Mutating a nanobody against an Arcanobacterium YlxR domain

The surface in question is formed by two helical stretches of the target and a short loop that leads into the second. The target is a YlxR domain-containing protein from Arcanobacterium, possibly just one domain of it, and the binder is a nanobody. All structures and outcomes here are computer predictions, with no experiment to confirm them.

Target sequence: MNMAGFRDRIMVRTCIGCRDKACRNELLRVVACNDGTVYPDPQASMQGRGAWIHPCSKCVAQAVKTSQFARAFKRPIANTGAVVAYVSDFVRSAQLCANNPMKAGREPMGTR

Starting nanobody: EVQLVESGGGLVQAGGSLRLSCVASGISIDDLILAWYRQPPGNERDWVATIADSSTYYADSVKGRFTVSRDNAKNTLYLQMNSLEPEDTATYYCWDLTNDIWGQGTLVTVSS

Co-folded model of the target and the binder:
Amino acid sequence: MNMAGFRDRIMVRTCIGCRDKACRNELLRVVACNDGTVYPDPQASMQGRGAWIHPCSKCVAQAVKTSQFARAFKRPIANTGAVVAYVSDFVRSAQLCANNPMKAGREPMGTR
Amino acid sequence: EVQLVESGGGLVQAGGSLRLSCVASGISIDDLILAWYRQPPGNERDWVATIADSSTYYADSVKGRFTVSRDNAKNTLYLQMNSLEPEDTATYYCWDLTNDIWGQGTLVTVSS
């Protein structure tokens, strides 16, 4: 399927931390389970409602401060610790979206 | 004004143990997401462990050897480090992700 313009629109997501649009391979998908725990879904393969966030401390902290996980999942959120732990380890492979380098996700945590 | 102050670092032989403390002031740690990071000499900060509510998460390199915990009555975050190896030599920092505040660090040196 050669629908590059259409594919770019399908592959673009909004980060719930900073509200910027980015290619989905620059973002981490997160999924909320029934108990209100949010899990990282780096392969974008888990069932359920998903949201997208830059895998960096600034965006995760912003989403926590402004209750953006609860807003995105339209429910109370009990625990985001697994997502925080995941983004705290910046070692990850970029995949799928060849038109963008990773946006600021290579910096050490907490220096900004 | 919120501050985090680490302590408990020092020189220890390989195979030994240390417990690091991070005392928070100006804020209660009860509902915070807190983490330990370390910066080996000449390297970037690496994630070590995260605690959120009752859940704990660890980098693969420290699983089974390090334990993160907190004492809400003392407003203190702990890192129990066992079976220390020379590769664990670093300045250790605590981080309050919720408010994006770092401590100043405590040096741990593991000699062979």

Residues are numbered sequentially along each chain, not by an antibody scheme, and mutations are always in the binder. Each design is built on the running best and compared with it. At first that is the starting nanobody, which has no reliably predicted position on the target.

If Asp53Glu/Trp95Val went into the binder, would the complex be more or less stable? Less stable, by prediction. The mutations lengthen an acidic side chain in CDR2 and shrink a large aromatic one in CDR3. Neither this design nor its parent docks convincingly, so there are no contacts to explain the drop. The starting nanobody remains the running best.

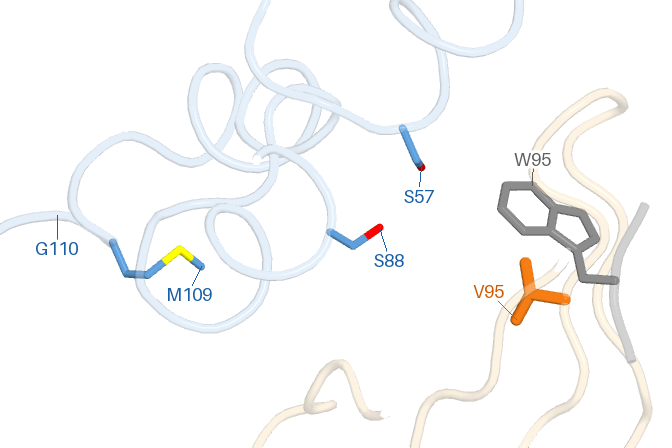
Trp95Val near target Ser57, Ser88, Met109 and Gly110, with the old side chain gray, the new one orange and target residues blue. Here and below, any dashes link polar atoms that lie close in one sampled model; a bond that most other predictions lack is treated as absent in the text.

In which direction does Asp53Glu/Thr98Val push predicted binding? Upward. A defined complex now appears, in which binder Glu53 grazes Ala78 and Asn79 in the target's loop, and binder Val98, in CDR3, brushes the target's helical Val64 and Lys65. Glutamate reaches farther than aspartate, and valine replaces threonine's hydroxyl with a methyl that may suit a nonpolar neighbor. The contacts are light and the credit cannot be divided. Both mutations enter the running best.

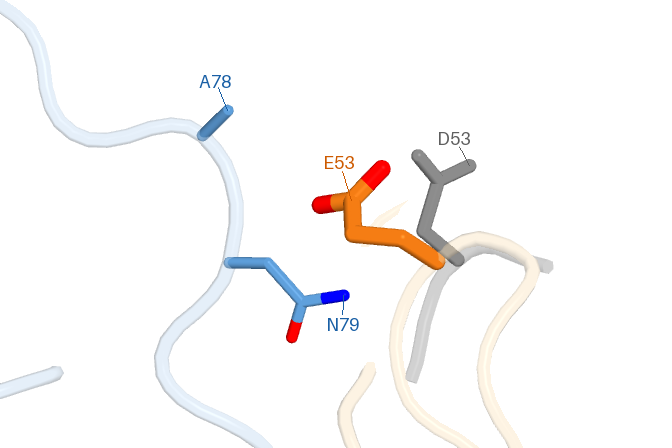
Asp53Glu beside target Ala78 and Asn79.

With Ile33Leu/Glu53Tyr, is binding to the target tightened or loosened? Greatly loosened, by the look of the model. Binder Ile33, in CDR1, had rested against target Val64 and Val84, with Glu53 at the edge of the target's loop; now no dependable binding position is found. Leucine branches differently from isoleucine and tyrosine is much bulkier than glutamate, so either could spoil the fit. The pair is discarded.

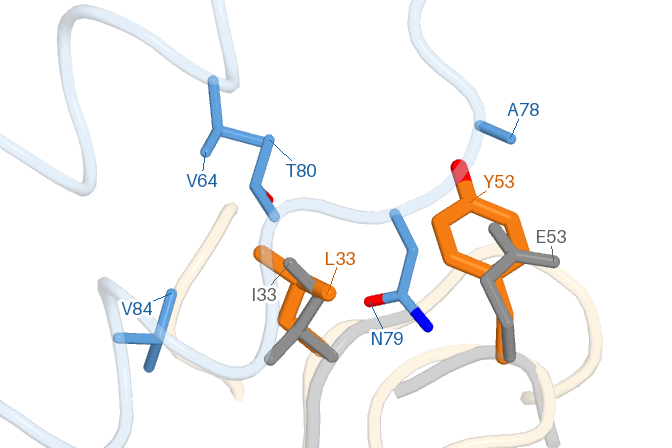
Ile33Leu/Glu53Tyr overlaid on the earlier pose, with target Val64, Ala78, Asn79, Thr80 and Val84.

Is the Glu53Thr/Tyr57Leu variant expected to keep, gain or lose binding? It is likely to lose a great deal. In the running best, binder Tyr57 in CDR2 lies across target Gly81, Ala82 and Ala85 and hydrogen bonds to the backbone of Ala82. Such small residues leave a helix exposed to a flat ring. Leucine has neither ring nor hydroxyl, and threonine shortens position 53, so the cause of the uncertain docking could lie at either site. Neither mutation is kept.

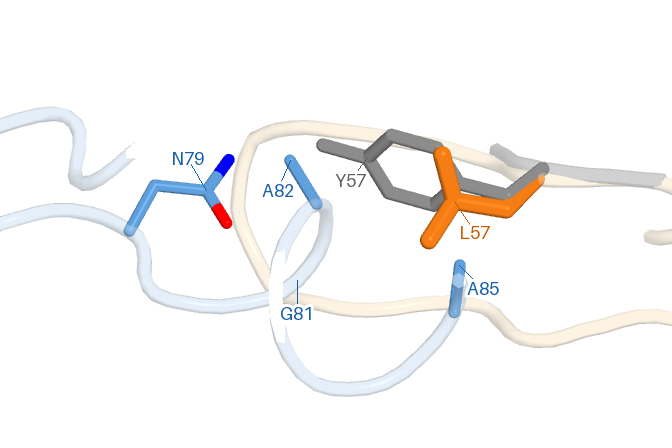
Tyr57Leu overlaid on the earlier pose, with target Asn79, Gly81, Ala82 and Ala85.

Does Thr50Glu/Tyr57Val strengthen the binder's hold? No, predicted binding gets much weaker, and the binder has no settled position. Its Thr50, in CDR2, only skimmed target Val84, and glutamate would bring a charge close to that nonpolar side chain. Valine at 57, meanwhile, cannot supply tyrosine's broad face or side-chain hydrogen bond. Either change could be responsible, and the running best stands.

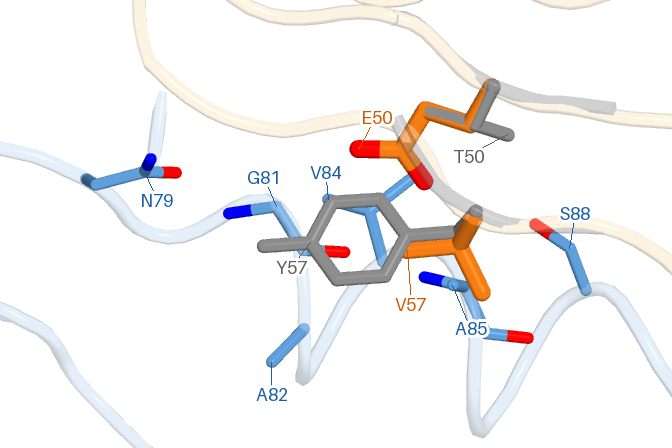
Thr50Glu/Tyr57Val overlaid on the earlier pose, with target Gly81, Ala82, Val84 and Ala85.

Relative to the running best, is Ser28Ile/Leu97Phe a tighter or a looser binder? Tighter, in the prediction. Binder Leu97, in CDR3, sat against target Ala61, Val64 and Val84. The binder now shifts, and Phe97 meets target Ser57, Val60, Ala61 and Val84, while binder Val98 settles more firmly onto target Val64 and Lys65.

A phenyl ring plausibly covers this largely nonpolar patch better than leucine does. Position 28, in CDR1, makes no lasting contact before or after, which points toward Phe97 without isolating its effect. Both mutations are carried forward.

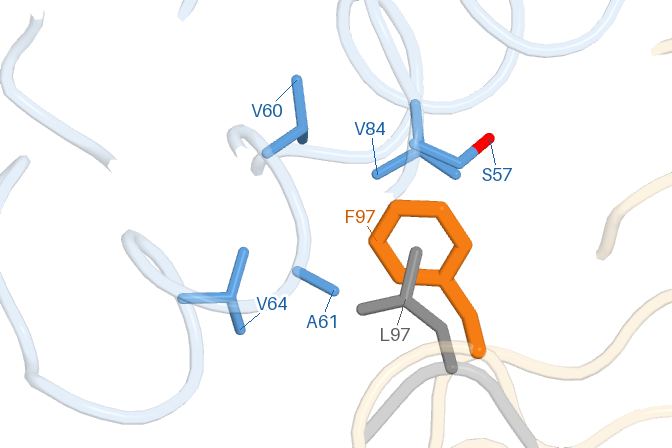
Leu97Phe with target Ser57, Val60, Ala61, Val64 and Val84.

Would Ile33Ala/Phe97Tyr make the complex more or less stable? Far less stable, as modelled, with no trustworthy arrangement of the two proteins. Binder Ile33 and Phe97 both pressed on target Val84. Alanine removes most of the first side chain, and tyrosine adds to the second a hydroxyl that may be costly to bury among valines. The two effects cannot be separated, and the design is dropped.

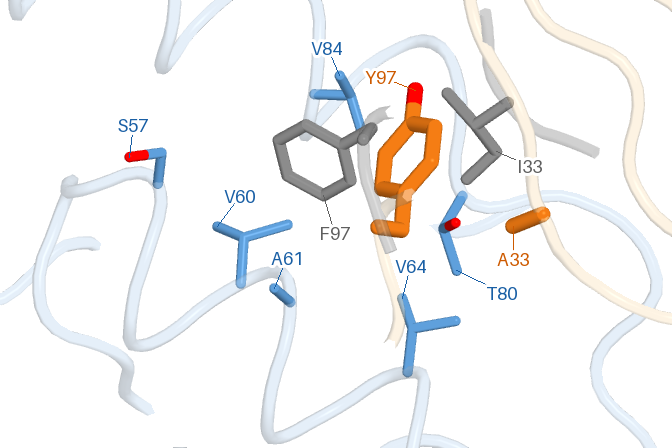
Ile33Ala/Phe97Tyr with target Ser57, Val60, Ala61, Val64 and Val84.

Which way does Tyr57Thr/Phe97Trp move computed binding? Sharply downward, and the docking becomes unreliable. Threonine retains a hydroxyl, but probably on too short a stalk to reproduce binder Tyr57's bond to target Ala82. Tryptophan needs more room than phenylalanine beside target Val60, Ala61 and Val84. With both aromatic contacts altered, neither can be singled out, and the running best is unchanged.

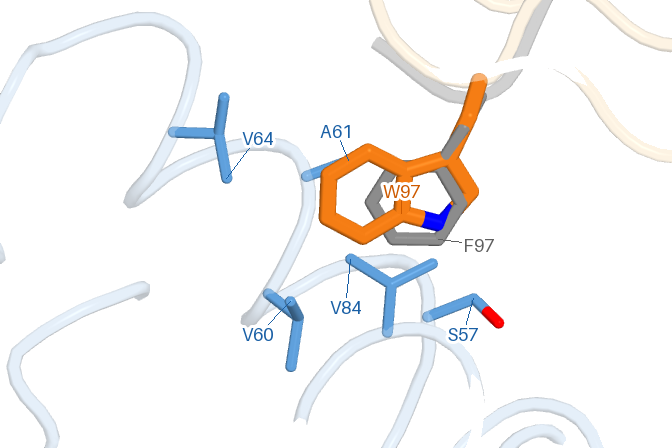
Phe97Trp overlaid on the earlier pose, with target Ser57, Val60, Ala61, Val64 and Val84.

Does Ser55Leu/Phe97Lys tighten or loosen the interaction? It loosens it greatly, to judge from the model, which no longer places the binder with any certainty. Binder Ser55, in CDR2, had hydrogen bonded to target Asn79, something a leucine side chain cannot do. Lysine would put a charge on the mostly nonpolar patch that Phe97 covered. Both are plausible mismatches, and neither is retained.

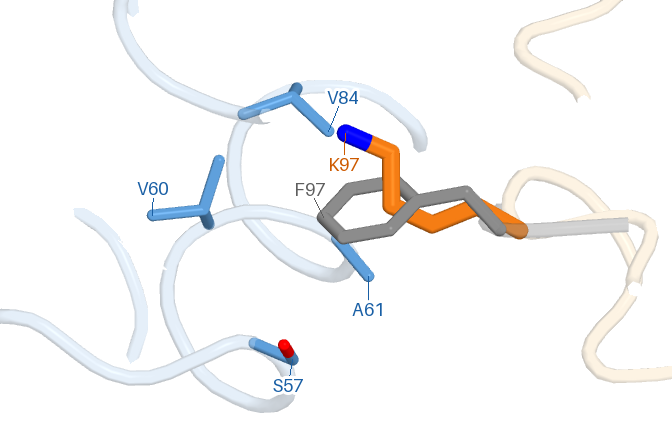
Phe97Lys overlaid on the earlier pose, with target Ser57, Val60, Ala61 and Val84.

Should Tyr57Met be expected to keep, gain or lose binding? A heavy loss is expected, with no clear docking position left. Here the effect belongs to a single mutation. Methionine is long and nonpolar, but it lacks the rigid face that lay on target Gly81, Ala82 and Ala85, and it cannot donate a hydrogen bond from its side chain. Hydrophobic bulk alone seems insufficient, consistent with the leucine, valine and threonine designs. Tyr57 stays.

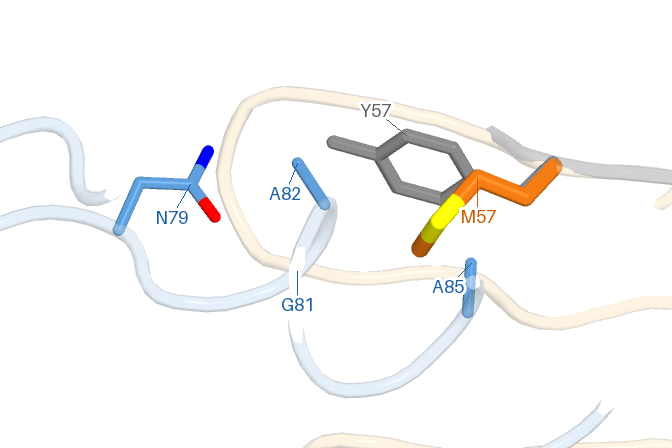
Tyr57Met overlaid on the earlier pose, with target Asn79, Gly81, Ala82 and Ala85.

Does Glu53Thr alone strengthen the binder's grip? No, it is predicted to weaken it severely, leaving the complex ill defined. In the running best, binder Glu53 now lies fully against target Asn79, and the short, branched threonine may be unable to reach it. Length cannot be the only requirement, if the tyrosine design is any guide, although that design carried a second mutation. Glutamate is retained.

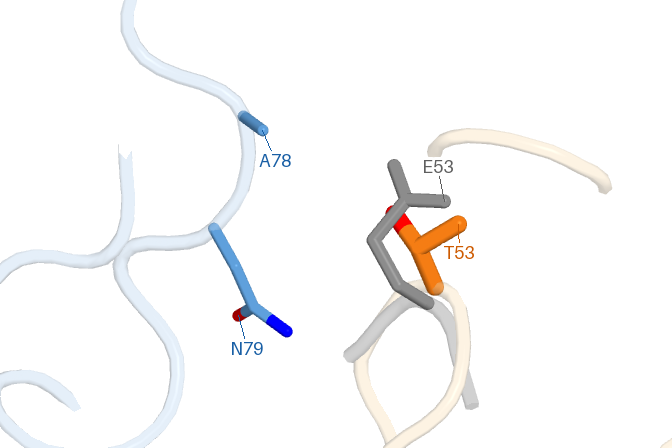
Glu53Thr overlaid on the earlier pose, with target Ala78 and Asn79.

Is Ile33Leu/Phe97Val a tighter or a looser binder than the running best? Much looser, by computation, and without a credible binding position. Both binder sites remain hydrophobic, but leucine changes the shape presented to target Val84, and valine is probably too small to span from there to target Ser57 and Val60. Shape seems to matter as well as polarity, though the blame cannot be apportioned. The pair is set aside.

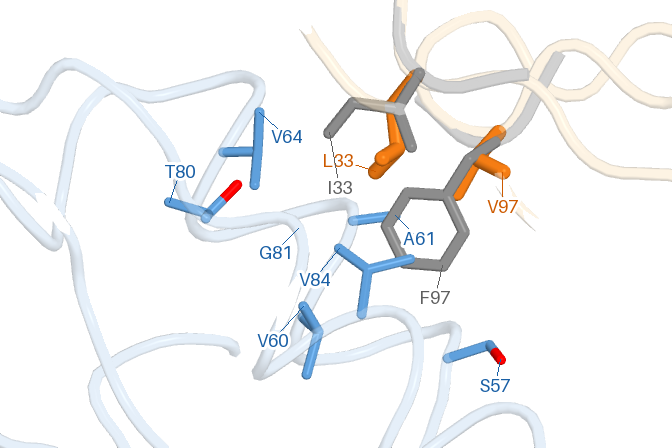
Ile33Leu/Phe97Val overlaid on the earlier pose, with target Ser57, Val60, Ala61 and Val84.

If Ala52Leu went in, would the complex gain or lose stability? The model says it would lose a great deal, and offers no firm docking. Binder Ala52, in CDR2, makes only glancing contact with target Asn79 and Gly81, where the loop turns into a helix. Light contact need not mean spare room: leucine may push the chains apart and disturb the neighboring binder residues 53, 55 and 57. Alanine stays.

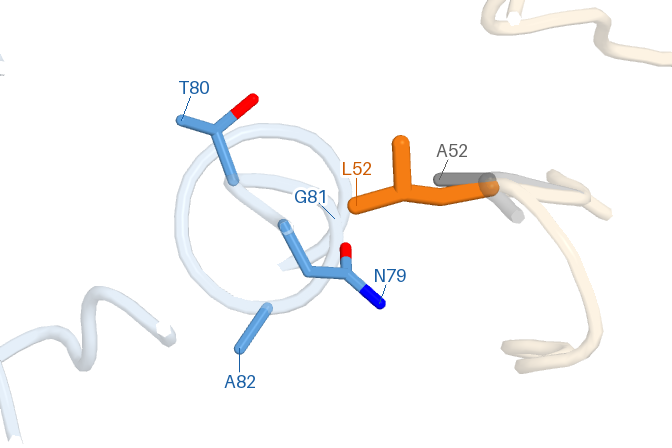
Ala52Leu overlaid on the earlier pose, with target Asn79, Thr80, Gly81 and Ala82.

In which direction does Ser55Arg/Tyr57Ile push binding? Steeply downward, in the prediction, and the binder's placement becomes doubtful. Arginine can form hydrogen bonds, but it is far longer than the serine that reached target Asn79. Isoleucine gives up the ring on the target's helix and the bond to its Ala82. Since replacing Tyr57 alone was already damaging, this says little about arginine. The design is not kept.

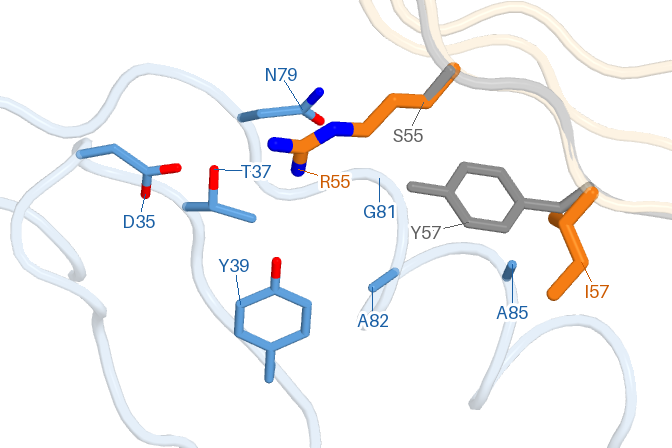
Ser55Arg/Tyr57Ile overlaid on the earlier pose, with target Asp35, Thr37, Tyr39, Asn79, Gly81, Ala82 and Ala85.

With Phe97Trp by itself, is binding tightened or loosened? Greatly loosened, it appears from the model, which loses track of where the binder sits. Tyr57 is intact this time, so tryptophan suffices to do the damage. The patch of target Ser57, Val60, Ala61 and Val84 seems to fit a phenyl ring closely, with the larger indole being too wide or wrongly shaped. Phe97 remains.

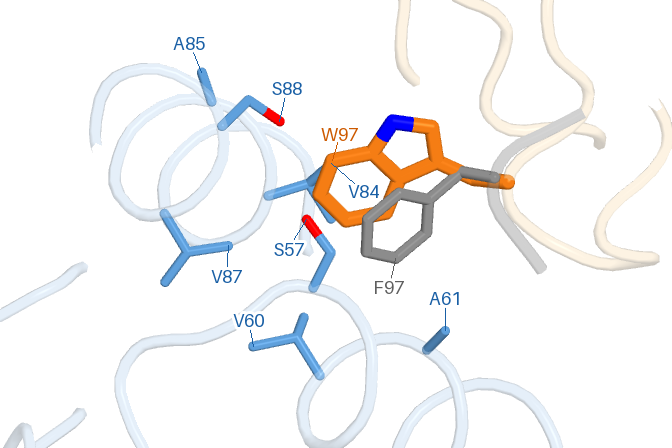
Phe97Trp overlaid on the earlier pose, with target Ser57, Val60, Ala61, Val84, Ala85, Val87 and Ser88.

Is the Ala52Ile variant expected to keep, gain or lose binding? It is likely to lose much of it, and no convincing complex forms. Isoleucine branches right beside the backbone, where alanine offered target Asn79 and Gly81 only a methyl group. Its agreement with the leucine result suggests a shortage of space, wherever the branch falls. The running best keeps Ala52.

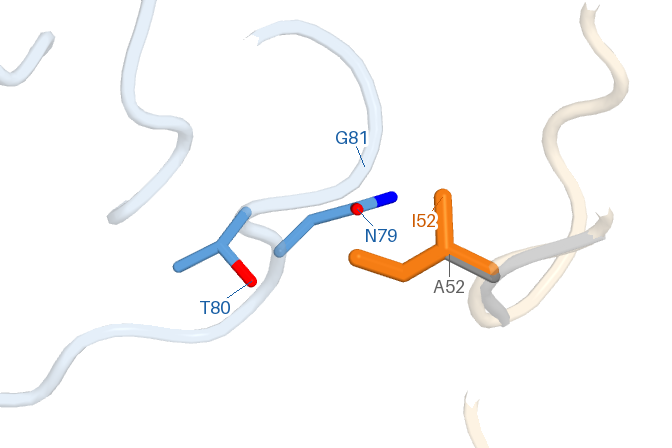
Ala52Ile overlaid on the earlier pose, with target Asn79, Thr80 and Gly81.

Does Trp95Val strengthen how the binder holds onto the target? Yes, predicted binding improves. Binder Trp95 only grazed target Ser57, and Val95 has no persistent contact with the target, so the contacts do not explain the gain. Removing bulk might let CDR3 settle more comfortably. The same mutation fared worse when paired with Asp53Glu in the starting nanobody, which suggests that its value depends on the rest of the binder. It is carried forward.

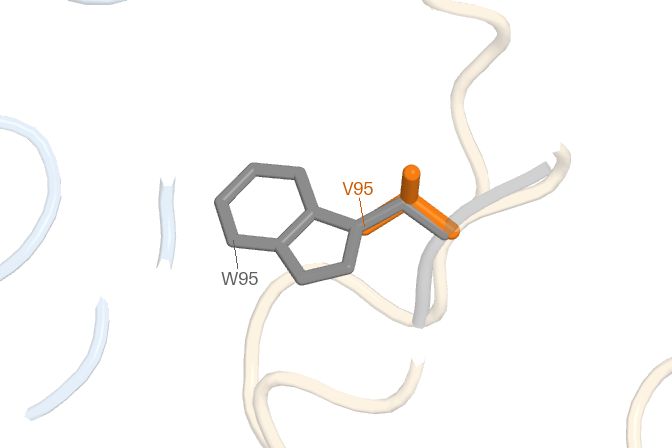
Trp95Val with the old binder overlaid on the new pose, and no target residue near enough to be drawn.

This design is the best overall. It carries Ser28Ile/Asp53Glu/Trp95Val/Leu97Phe/Thr98Val, has a confidently modelled interface, and is predicted to bind far better than the starting nanobody.

Final nanobody: EVQLVESGGGLVQAGGSLRLSCVASGIIIDDLILAWYRQPPGNERDWVATIAESSTYYADSVKGRFTVSRDNAKNTLYLQMNSLEPEDTATYYCVDFVNDIWGQGTLVTVSS

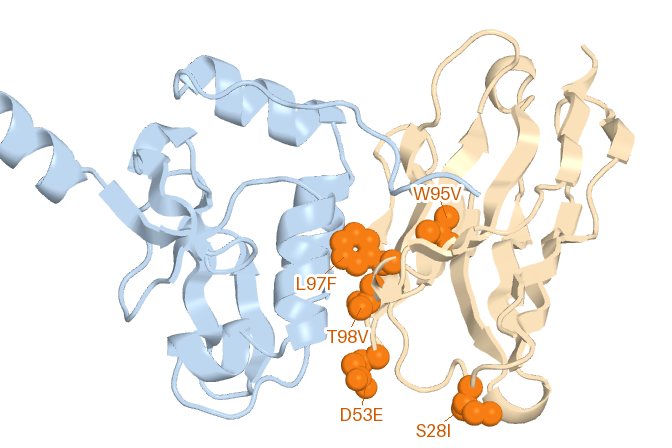
The whole final complex, with the target pale blue, the binder pale orange and side chains that differ from the start as orange spheres.

On the target's helical surface, the predictions favor closely fitted nonpolar side chains. Binder Phe97 covers target Ser57, Val60, Ala61 and Val84, with Ile33 also on target Val84 and Val98 on target Val64 and Lys65. Binder Tyr57 supplies a flat ring for target Gly81, Ala82 and Ala85, along with a hydrogen bond to the Ala82 backbone. The framework's Trp47, never varied here, rests on target Ala85, Ser88 and Asp89.

At the target's loop, they favor a snug, polar fit around Asn79. Binder Ala52 stays small and hydrogen bonds to it through the backbone, Ser55 adds another hydrogen bond, and Glu53 lies against it. Away from direct contact, valine is preferred to tryptophan at 95 in this setting.

The clearest things to avoid, on the evidence of single mutations, are bulky branched residues at binder position 52, threonine at 53, methionine in place of the ring at 57 and tryptophan at 97. Other replacements at 57 and 97, and those at 33, 50 and 55, also fare poorly in the predictions, but only paired designs speak against them.